Mutating a nanobody against a bacterial Txe/YoeB family addiction module toxin

Target sequence: MEVAFTDDAKVDLNYWKDHNNPKIKERISQLILSIRQHPFKGIGKPEPLKHNLSGMWSRRIDSGNRLVYEVSKERITIHGLRGHYKKR

Starting nanobody, numbered sequentially like the target: QVQLVESGGGLVQAGGSLRLSCAASGRTSSIDIMGWFRQAPGKEREFVAAIDWDGGNTYYADSVKGRFTISRDNAKNTVYLQMNSLKPEDTAVYYCAASLLLTASYGNPALYAYWGQGTQVTVSS

Predicted complex (target, then binder):
């Protein structure tokens, strides 16, 4: 299963680099590897999202930050790596 | 963001040598690791070699260790893959990739956010 990053996800990766946060970057790496192996279960309390984010999933990075991703038949797309999503 | 452009691919006889280049541009200071991957027809993309952007540590797949050397030219934001003692099984499209995530899993393509277009390497017997 291929993993791809949106432009917004790449902006979030640059944010974590600029703020020199190696623990968050390592956590993000662990989550991505877990998602590739088992997209809907594993570490970070996988949760399906609703409303304007329906069809997407989240994993917990830490109390303030979530990894948001989408799973298709042949691809995992990472949409965000920073902040909280909002339900509507 | 980061753009990656590979060059140096081509046709070479078995036992020969070839040097690939990957030029990085844009926000290159954000890169943690650069890697080379390759994909032969009908196969999954496989790890070849990687280098830490600032530390210079190098990593190799077992299949290329001792034959391939990855290096960086600090002045040119360019990474090289020197390929020696080439074998027909080295035939593939070679991709340069960059990760903003430094990790022990440097061989996993899922951790690389930026990719070049690829350059064909063909080793004839």
């Amino acid at each position: 299963m291929e993993v791809a990053f949106t432009d917004d996800a790449k902006v979030d990766l640059n944010y974590w680099k600029d703020h020199n946060n190696p623990k968050i970057k390592e956590r993000i790496s662990q989550l991505i590897l877990s998602i590739r192996q088992h997209p809907f279960k594993g570490i970070g309390k996988p949760e399906p999202l609703k409303h304007n984010l329906s069809g997407m999933w989240s994993r917990r990075i830490d109390s303030g930050n979530r990894l948001v991703y989408e799973v298709s038949k042949e691809r995992i797309t990472i949409h965000g790596l920073r902040g909280h999503y909002k339900k509507r | 963001q980061v753009q990656l452009v590979e060059s140096g691919g081509g046709l070479v006889q078995a036992g020969g040598s070839l040097r690939l280049s990957c030029a990085a541009s844009g926000r290159t200071s954000s890169i943690d690791i650069m890697g080379w991957f390759r994909q032969a027809p009908g196969k999954e993309r496989e790890f070849v070699a990687a280098i830490d952007w600032d530390g210079g540590n190098t990593y190799y797949a077992d299949s290329v260790k001792g034959r391939f050397t990855i290096s960086r030219d600090n002045a040119k934001n360019t990474v090289y893959l020197q390929m020696n003692s080439l074998k027909p099984e080295d035939t593939a499209v070679y991709y340069c990739a960059a990760s903003l995530l430094l990790t022990a899993s440097y061989g996993n393509p899922a951790l690389y956010a930026y990719w070049g277009q690829g350059t064909q390497v063909t080793v004839s017997s």

All structures and binding changes described here are computational predictions, not observations.

Against the target, the binder variant with aspartate 32 to tyrosine, threonine 103 to proline and alanine 113 to isoleucine is predicted to perform far worse than the starting design. No reliable pose emerges. Asp32, in CDR1, forms salt bridges with target Lys17 and Lys25 that a neutral tyrosine cannot replace. The CDR3 mutations may also contribute, as Thr103 grazes target Glu26 and Ser29 and Ala113 rests on target Phe5.

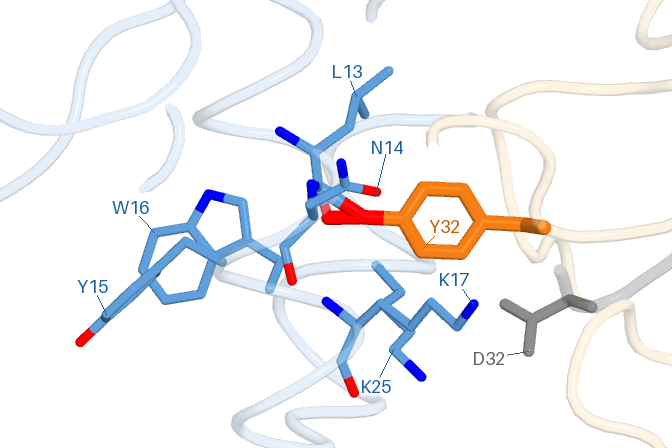
Aspartate 32 to tyrosine near target Lys17 and Lys25, with the old side chain gray, the new one orange and target residues blue. The close-ups each come from a single predicted structure, whose polar contacts are dashed; the discussion ignores those that don't recur across predictions.

If the binder undergoes serine 30 to aspartate, its complex is predicted to form much less readily than the starting one. Ser30, in CDR1, hydrogen bonds to target Asn14, whereas the variant has no dependable pose. The added negative charge may sit poorly near target Asp18.

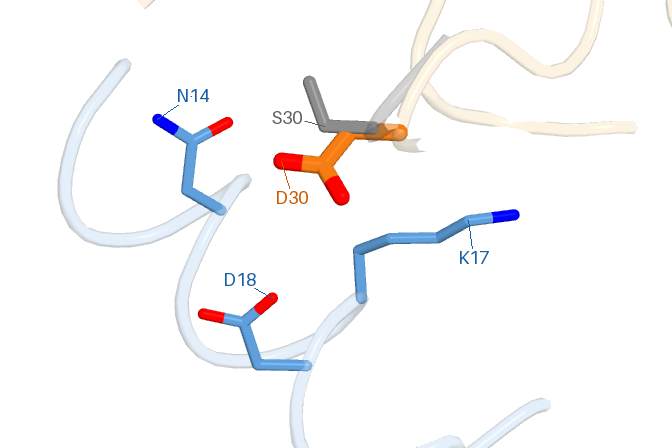
Serine 30 to aspartate near target Asn14, Lys17 and Asp18.

According to the prediction, combining leucine 101 to isoleucine, threonine 103 to isoleucine and alanine 110 to leucine makes the starting binder far worse at holding the target. Its placement becomes uncertain. In the original CDR3, Leu101 packs against target Leu13, Lys25 and Ile28, and Ala110 against target Val3. Altered branching or extra bulk could spoil the fit, but the mutations cannot be separated.

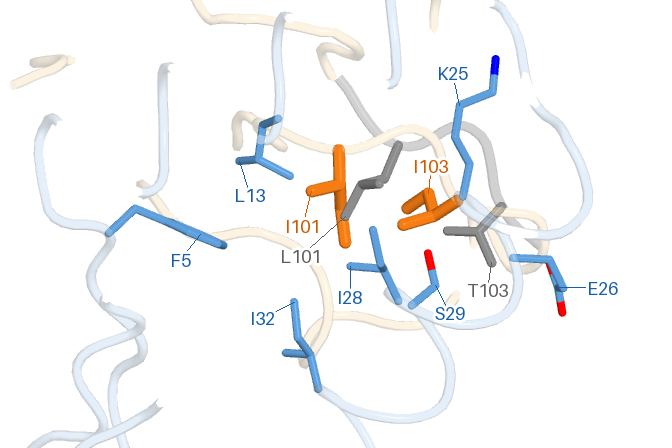
Leucine 101 to isoleucine and threonine 103 to isoleucine near target Leu13, Lys25, Glu26, Ile28 and Ser29.

The computed outcome of leucine 100 to glycine, serine 105 to tyrosine and alanine 113 to proline, all in CDR3, is positive for binding relative to the start. Gly100 gives up the leucine's packing on target Leu13 and Asn14 but keeps the backbone hydrogen bond to target Lys25. Where Ser105 only brushes target Leu33, Tyr105 lies against Ser29 and Leu33 and hydrogen bonds to Glu26. Pro113 extends the alanine's contact with target Phe5 to Lys10 and Leu13. Either ring could help by covering more surface. All three mutations carry forward as the current lead.

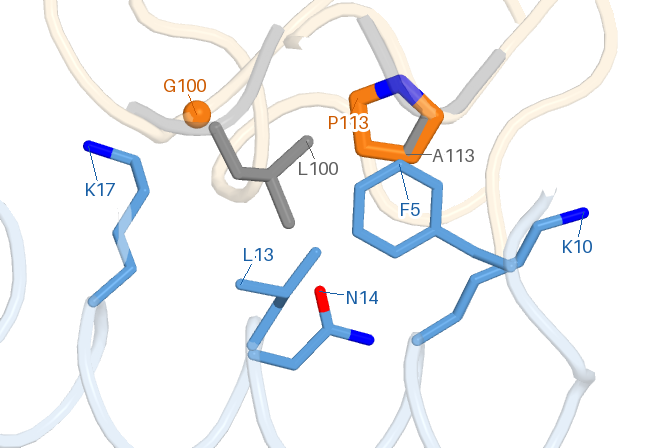
Alanine 113 to proline and leucine 100 to glycine near target Phe5, Lys10, Leu13 and Asn14.

In comparison to the current lead, the binder carrying leucine 111 to histidine shows a large loss of predicted affinity. Leu111, in CDR3, sits against Ser29, Ile32 and Leu33 on a target helix. Histidine yields no credible pose, perhaps because a flat, polar ring matches this largely aliphatic patch poorly.

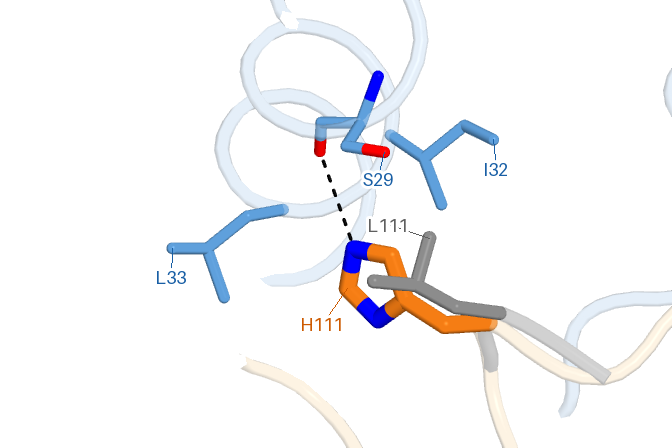
Leucine 111 to histidine near target Ser29, Ile32 and Leu33.

Our model estimates that isoleucine 31 to glutamate diminishes binding relative to the current lead. Both residues make only glancing contact from CDR1 with target Lys17, so the new charge gains no salt bridge. Binder Asn108 picks up a hydrogen bond to target Arg36, but binder Ser30 loses its bond to Asn14, which may be the cost.

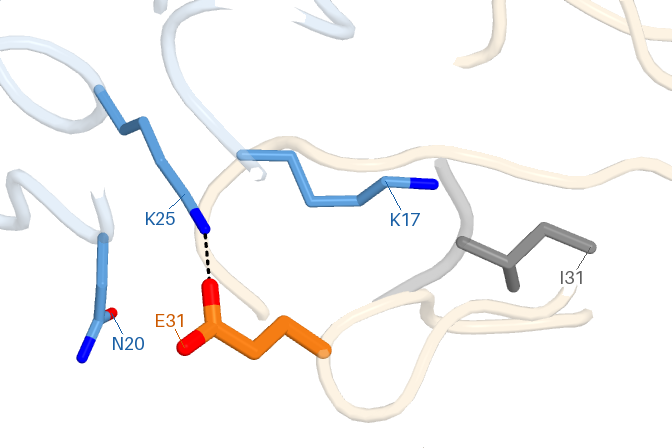
Isoleucine 31 to glutamate near target Lys17, Asn20 and Lys25, with the old binder laid onto the new pose.

Against the target, the asparagine 108 to glutamine variant is predicted to perform better than the current lead. This CDR3 residue packs against target Leu33 before and after, so the contacts do not explain the gain, although the extra methylene may allow a more comfortable fit. Gln108 joins the current lead.

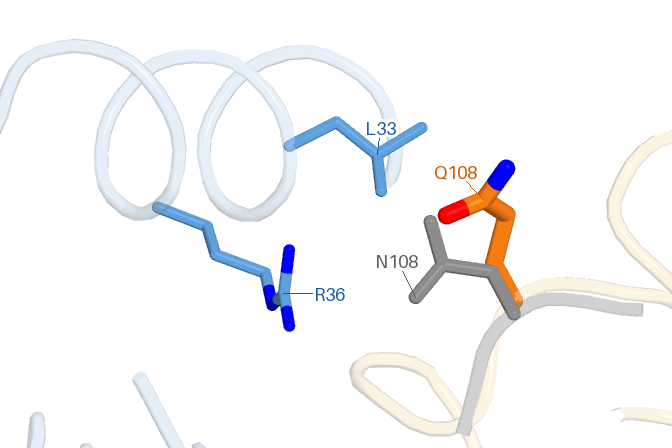
Asparagine 108 to glutamine near target Leu33 and Arg36.

If the current lead undergoes arginine 27 to glycine, serine 30 to glycine and leucine 111 to valine, its complex is expected to form far less readily. In CDR1, Gly27 loses the arginine's salt bridge to target Asp18 and its packing on Asn14, while Gly30 loses the hydrogen bond to Asn14. The shorter Val111 still touches target Ser29 but no longer packs on Ile32 or Leu33. Binder Leu101 gains contact with target Ile28, apparently too little to offset the combined losses.

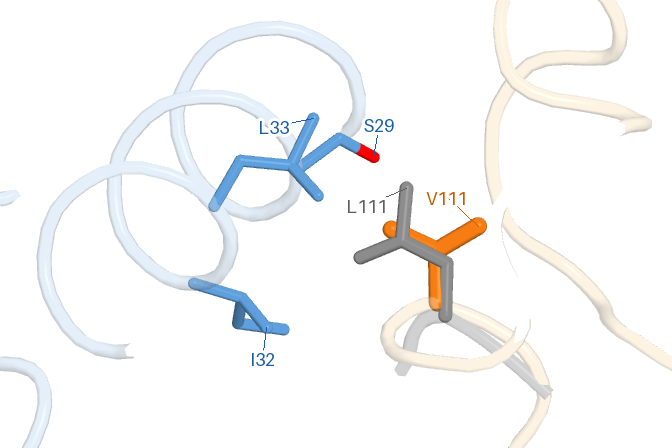
Leucine 111 to valine near target Ser29, Ile32 and Leu33.

According to the prediction, isoleucine 31 to leucine, aspartate 32 to asparagine and alanine 110 to leucine together make the current lead much worse at holding the target. No trustworthy pose results. Ile31 contributes little direct contact, but asparagine removes the charge that pairs with target Lys17 and Lys25, and Leu110 may crowd target Val3. Both positions also changed in earlier unfavorable combinations, so neither can be blamed alone.

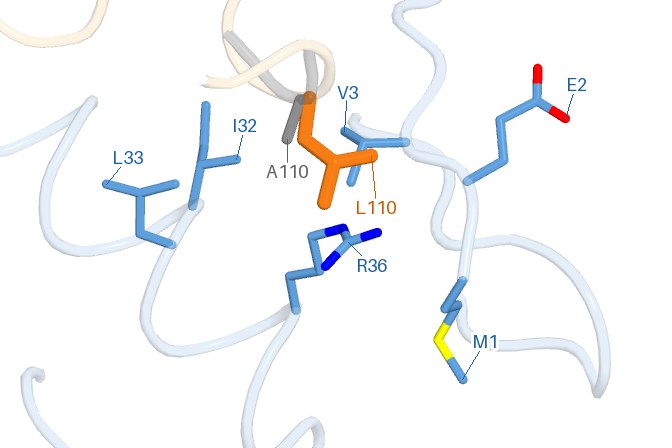
Alanine 110 to leucine near target Val3, Ile32, Leu33 and Arg36, with the variant laid onto the earlier pose.

For leucine 102 to glycine against the current lead, the computed outcome is positive for binding. Leu102, in CDR3, leans on target Glu26, whereas glycine merely skims Lys25. Neighboring binder Leu101 gains packing on target Ile28. Removing a greasy side chain from beside a charged one, or freeing the backbone, may let that neighbor settle more deeply. Gly102 is kept in the current lead.

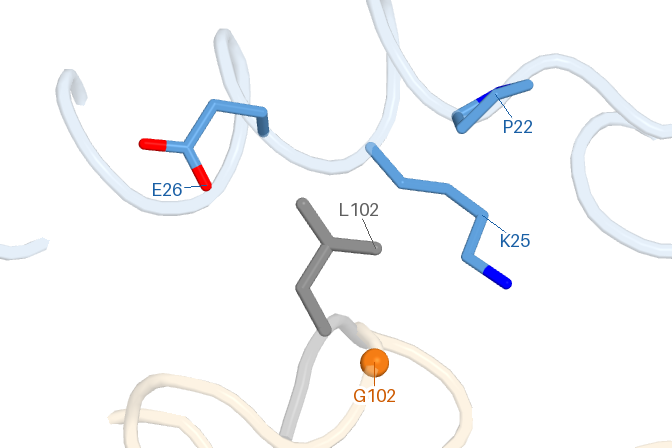
Leucine 102 to glycine near target Pro22, Lys25 and Glu26.

In comparison to the current lead, the binder carrying leucine 111 to tryptophan shows a steep drop in predicted affinity. Leucine's fit against target Ser29, Ile32 and Leu33 gives way to an unresolved pose. The indole is probably too bulky for this spot.

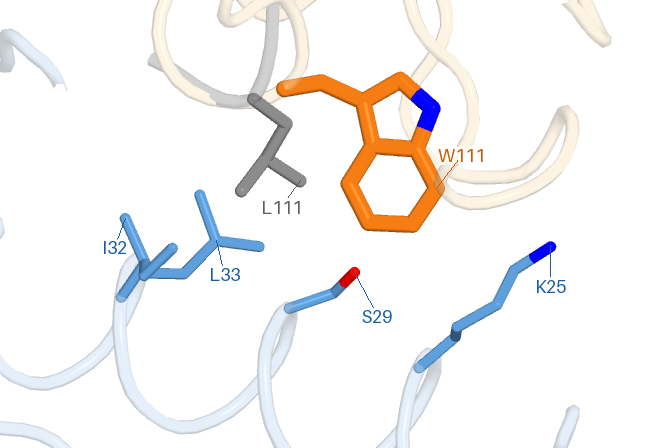
Leucine 111 to tryptophan near target Ser29, Ile32 and Leu33, with the variant laid onto the earlier pose.

Our model estimates that leucine 111 to phenylalanine greatly diminishes the current lead's binding. The ring keeps the contacts with target Ser29, Ile32 and Leu33, and binder Ala110 newly touches target Arg36. However, binder Leu101, Tyr105 and Gln108 lose packing on target Lys25, Glu26 and Leu33, respectively. The larger residue seems to displace the surrounding loop, suggesting that shape matters here as well as hydrophobicity.

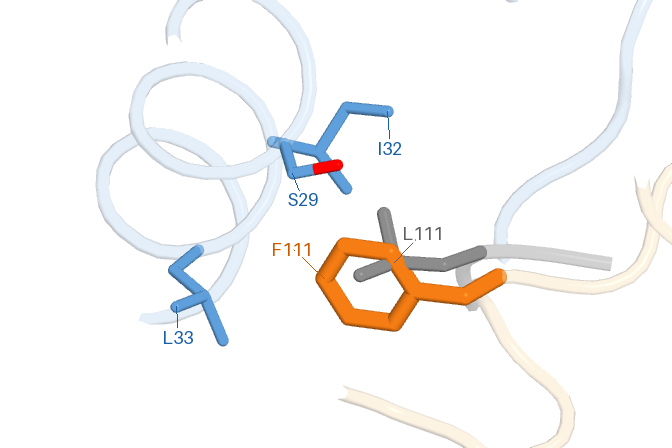
Leucine 111 to phenylalanine near target Ser29, Ile32 and Leu33.

Against the target, the leucine 111 to arginine variant is predicted to perform far worse than the current lead. It cannot be placed with confidence. A long, charged side chain is probably costly to bury where leucine meets target Ile32 and Leu33.

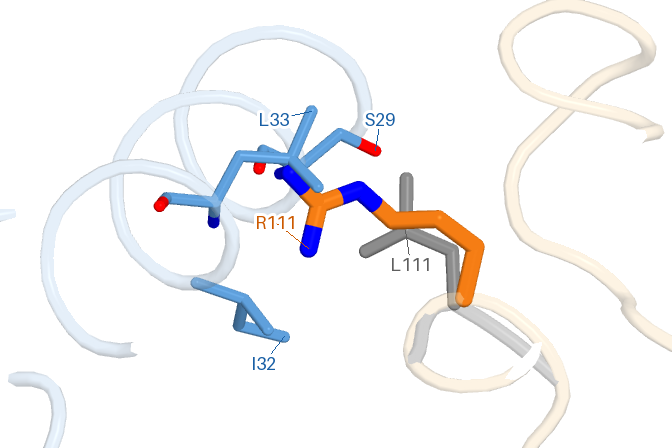
Leucine 111 to arginine near target Ser29, Ile32 and Leu33, with the variant laid onto the earlier pose.

If the binder undergoes isoleucine 33 to leucine, glycine 100 to leucine and proline 113 to alanine, its complex is predicted to form about as readily as the current lead's. Binder position 33, in CDR1, has no lasting target contact either way. Leu100 recovers packing on target Leu13 and Asn14, while Ala113 keeps target Phe5 but releases Lys10 and Leu13. These changes may cancel, or each may matter little. The current lead stays.

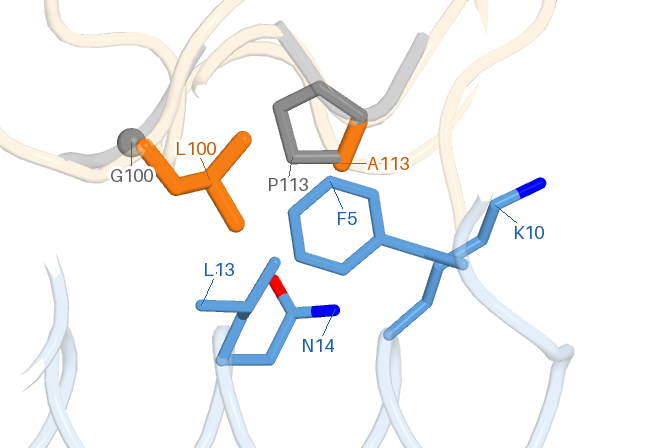
Proline 113 to alanine and glycine 100 to leucine near target Phe5, Lys10, Leu13 and Asn14.

According to the prediction, glycine 100 to leucine alone makes the current lead no better or worse at holding the target. Leucine adds packing on target Leu13 and Asn14, and binder Tyr114 gains a hydrogen bond to Asn14, without clear benefit. Both residues keep the backbone bond to target Lys25, which may be what counts. Together with the previous variant, this hints that Tyr105 drove the earlier three-mutation gain, though it is never tested alone. Gly100 stays.

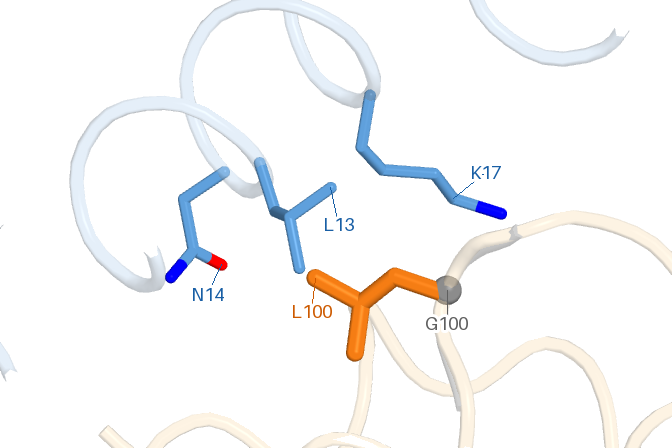
Glycine 100 to leucine near target Leu13, Asn14 and Lys17.

The computed outcome of leucine 101 to glycine is strongly negative for binding relative to the current lead. Glycine removes the side chain lodged against target Leu13, Lys25 and Ile28, and no convincing pose remains. Unlike the leucines originally on either side, Leu101 appears to be a hydrophobic anchor.

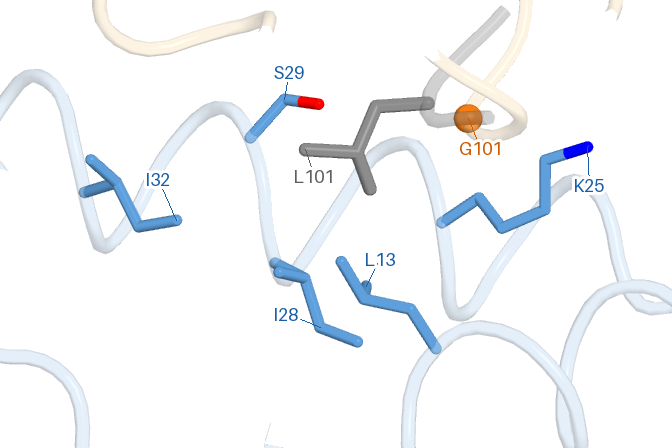
Leucine 101 to glycine near target Leu13, Lys25 and Ile28, with the variant laid onto the earlier pose.

The best design carries Gly100, Gly102, Tyr105, Gln108 and Pro113, all in CDR3. It is predicted to bind far better than the start, with a confidently modelled interface.

Final sequence: QVQLVESGGGLVQAGGSLRLSCAASGRTSSIDIMGWFRQAPGKEREFVAAIDWDGGNTYYADSVKGRFTISRDNAKNTVYLQMNSLKPEDTAVYYCAASGLGTAYYGQPALYPYWGQGTQVTVSS

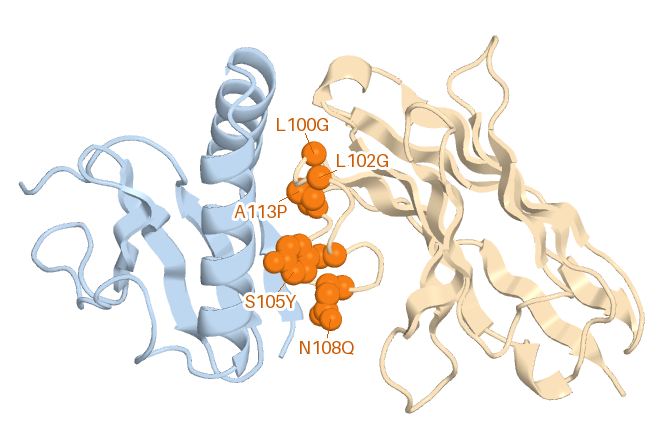
The final complex, with the target pale blue, the binder pale orange and side chains that differ from the start as orange spheres.

The predictions favor two aliphatic anchors against this target's helices: binder Leu101 on Leu13, Lys25 and Ile28, and binder Leu111 on Ser29, Ile32 and Leu33. They disfavor removing the side chain at 101 or putting aromatic or positively charged residues at 111. Around these anchors, they favor glycine at 102, glutamine at 108 against target Leu33, and probably tyrosine at 105, reaching target Glu26, Ser29 and Leu33. Position 100 accepts glycine or leucine with its backbone bond to target Lys25 intact. Compact residues at 110 and 113 cover target Val3 and Phe5 on the strand, and bulkier replacements appear only in unfavorable combinations. Binder Gln1 and Tyr114 rest on target Lys10.

In CDR1, the predictions favor keeping the polar pairings: binder Arg27 with target Asp18, Ser30 with Asn14, and Asp32 with Lys17 and Lys25, although Arg27 and Asp32 are changed only in combinations. They disfavor aspartate at 30 and glutamate at 31, despite the target's nearby lysines.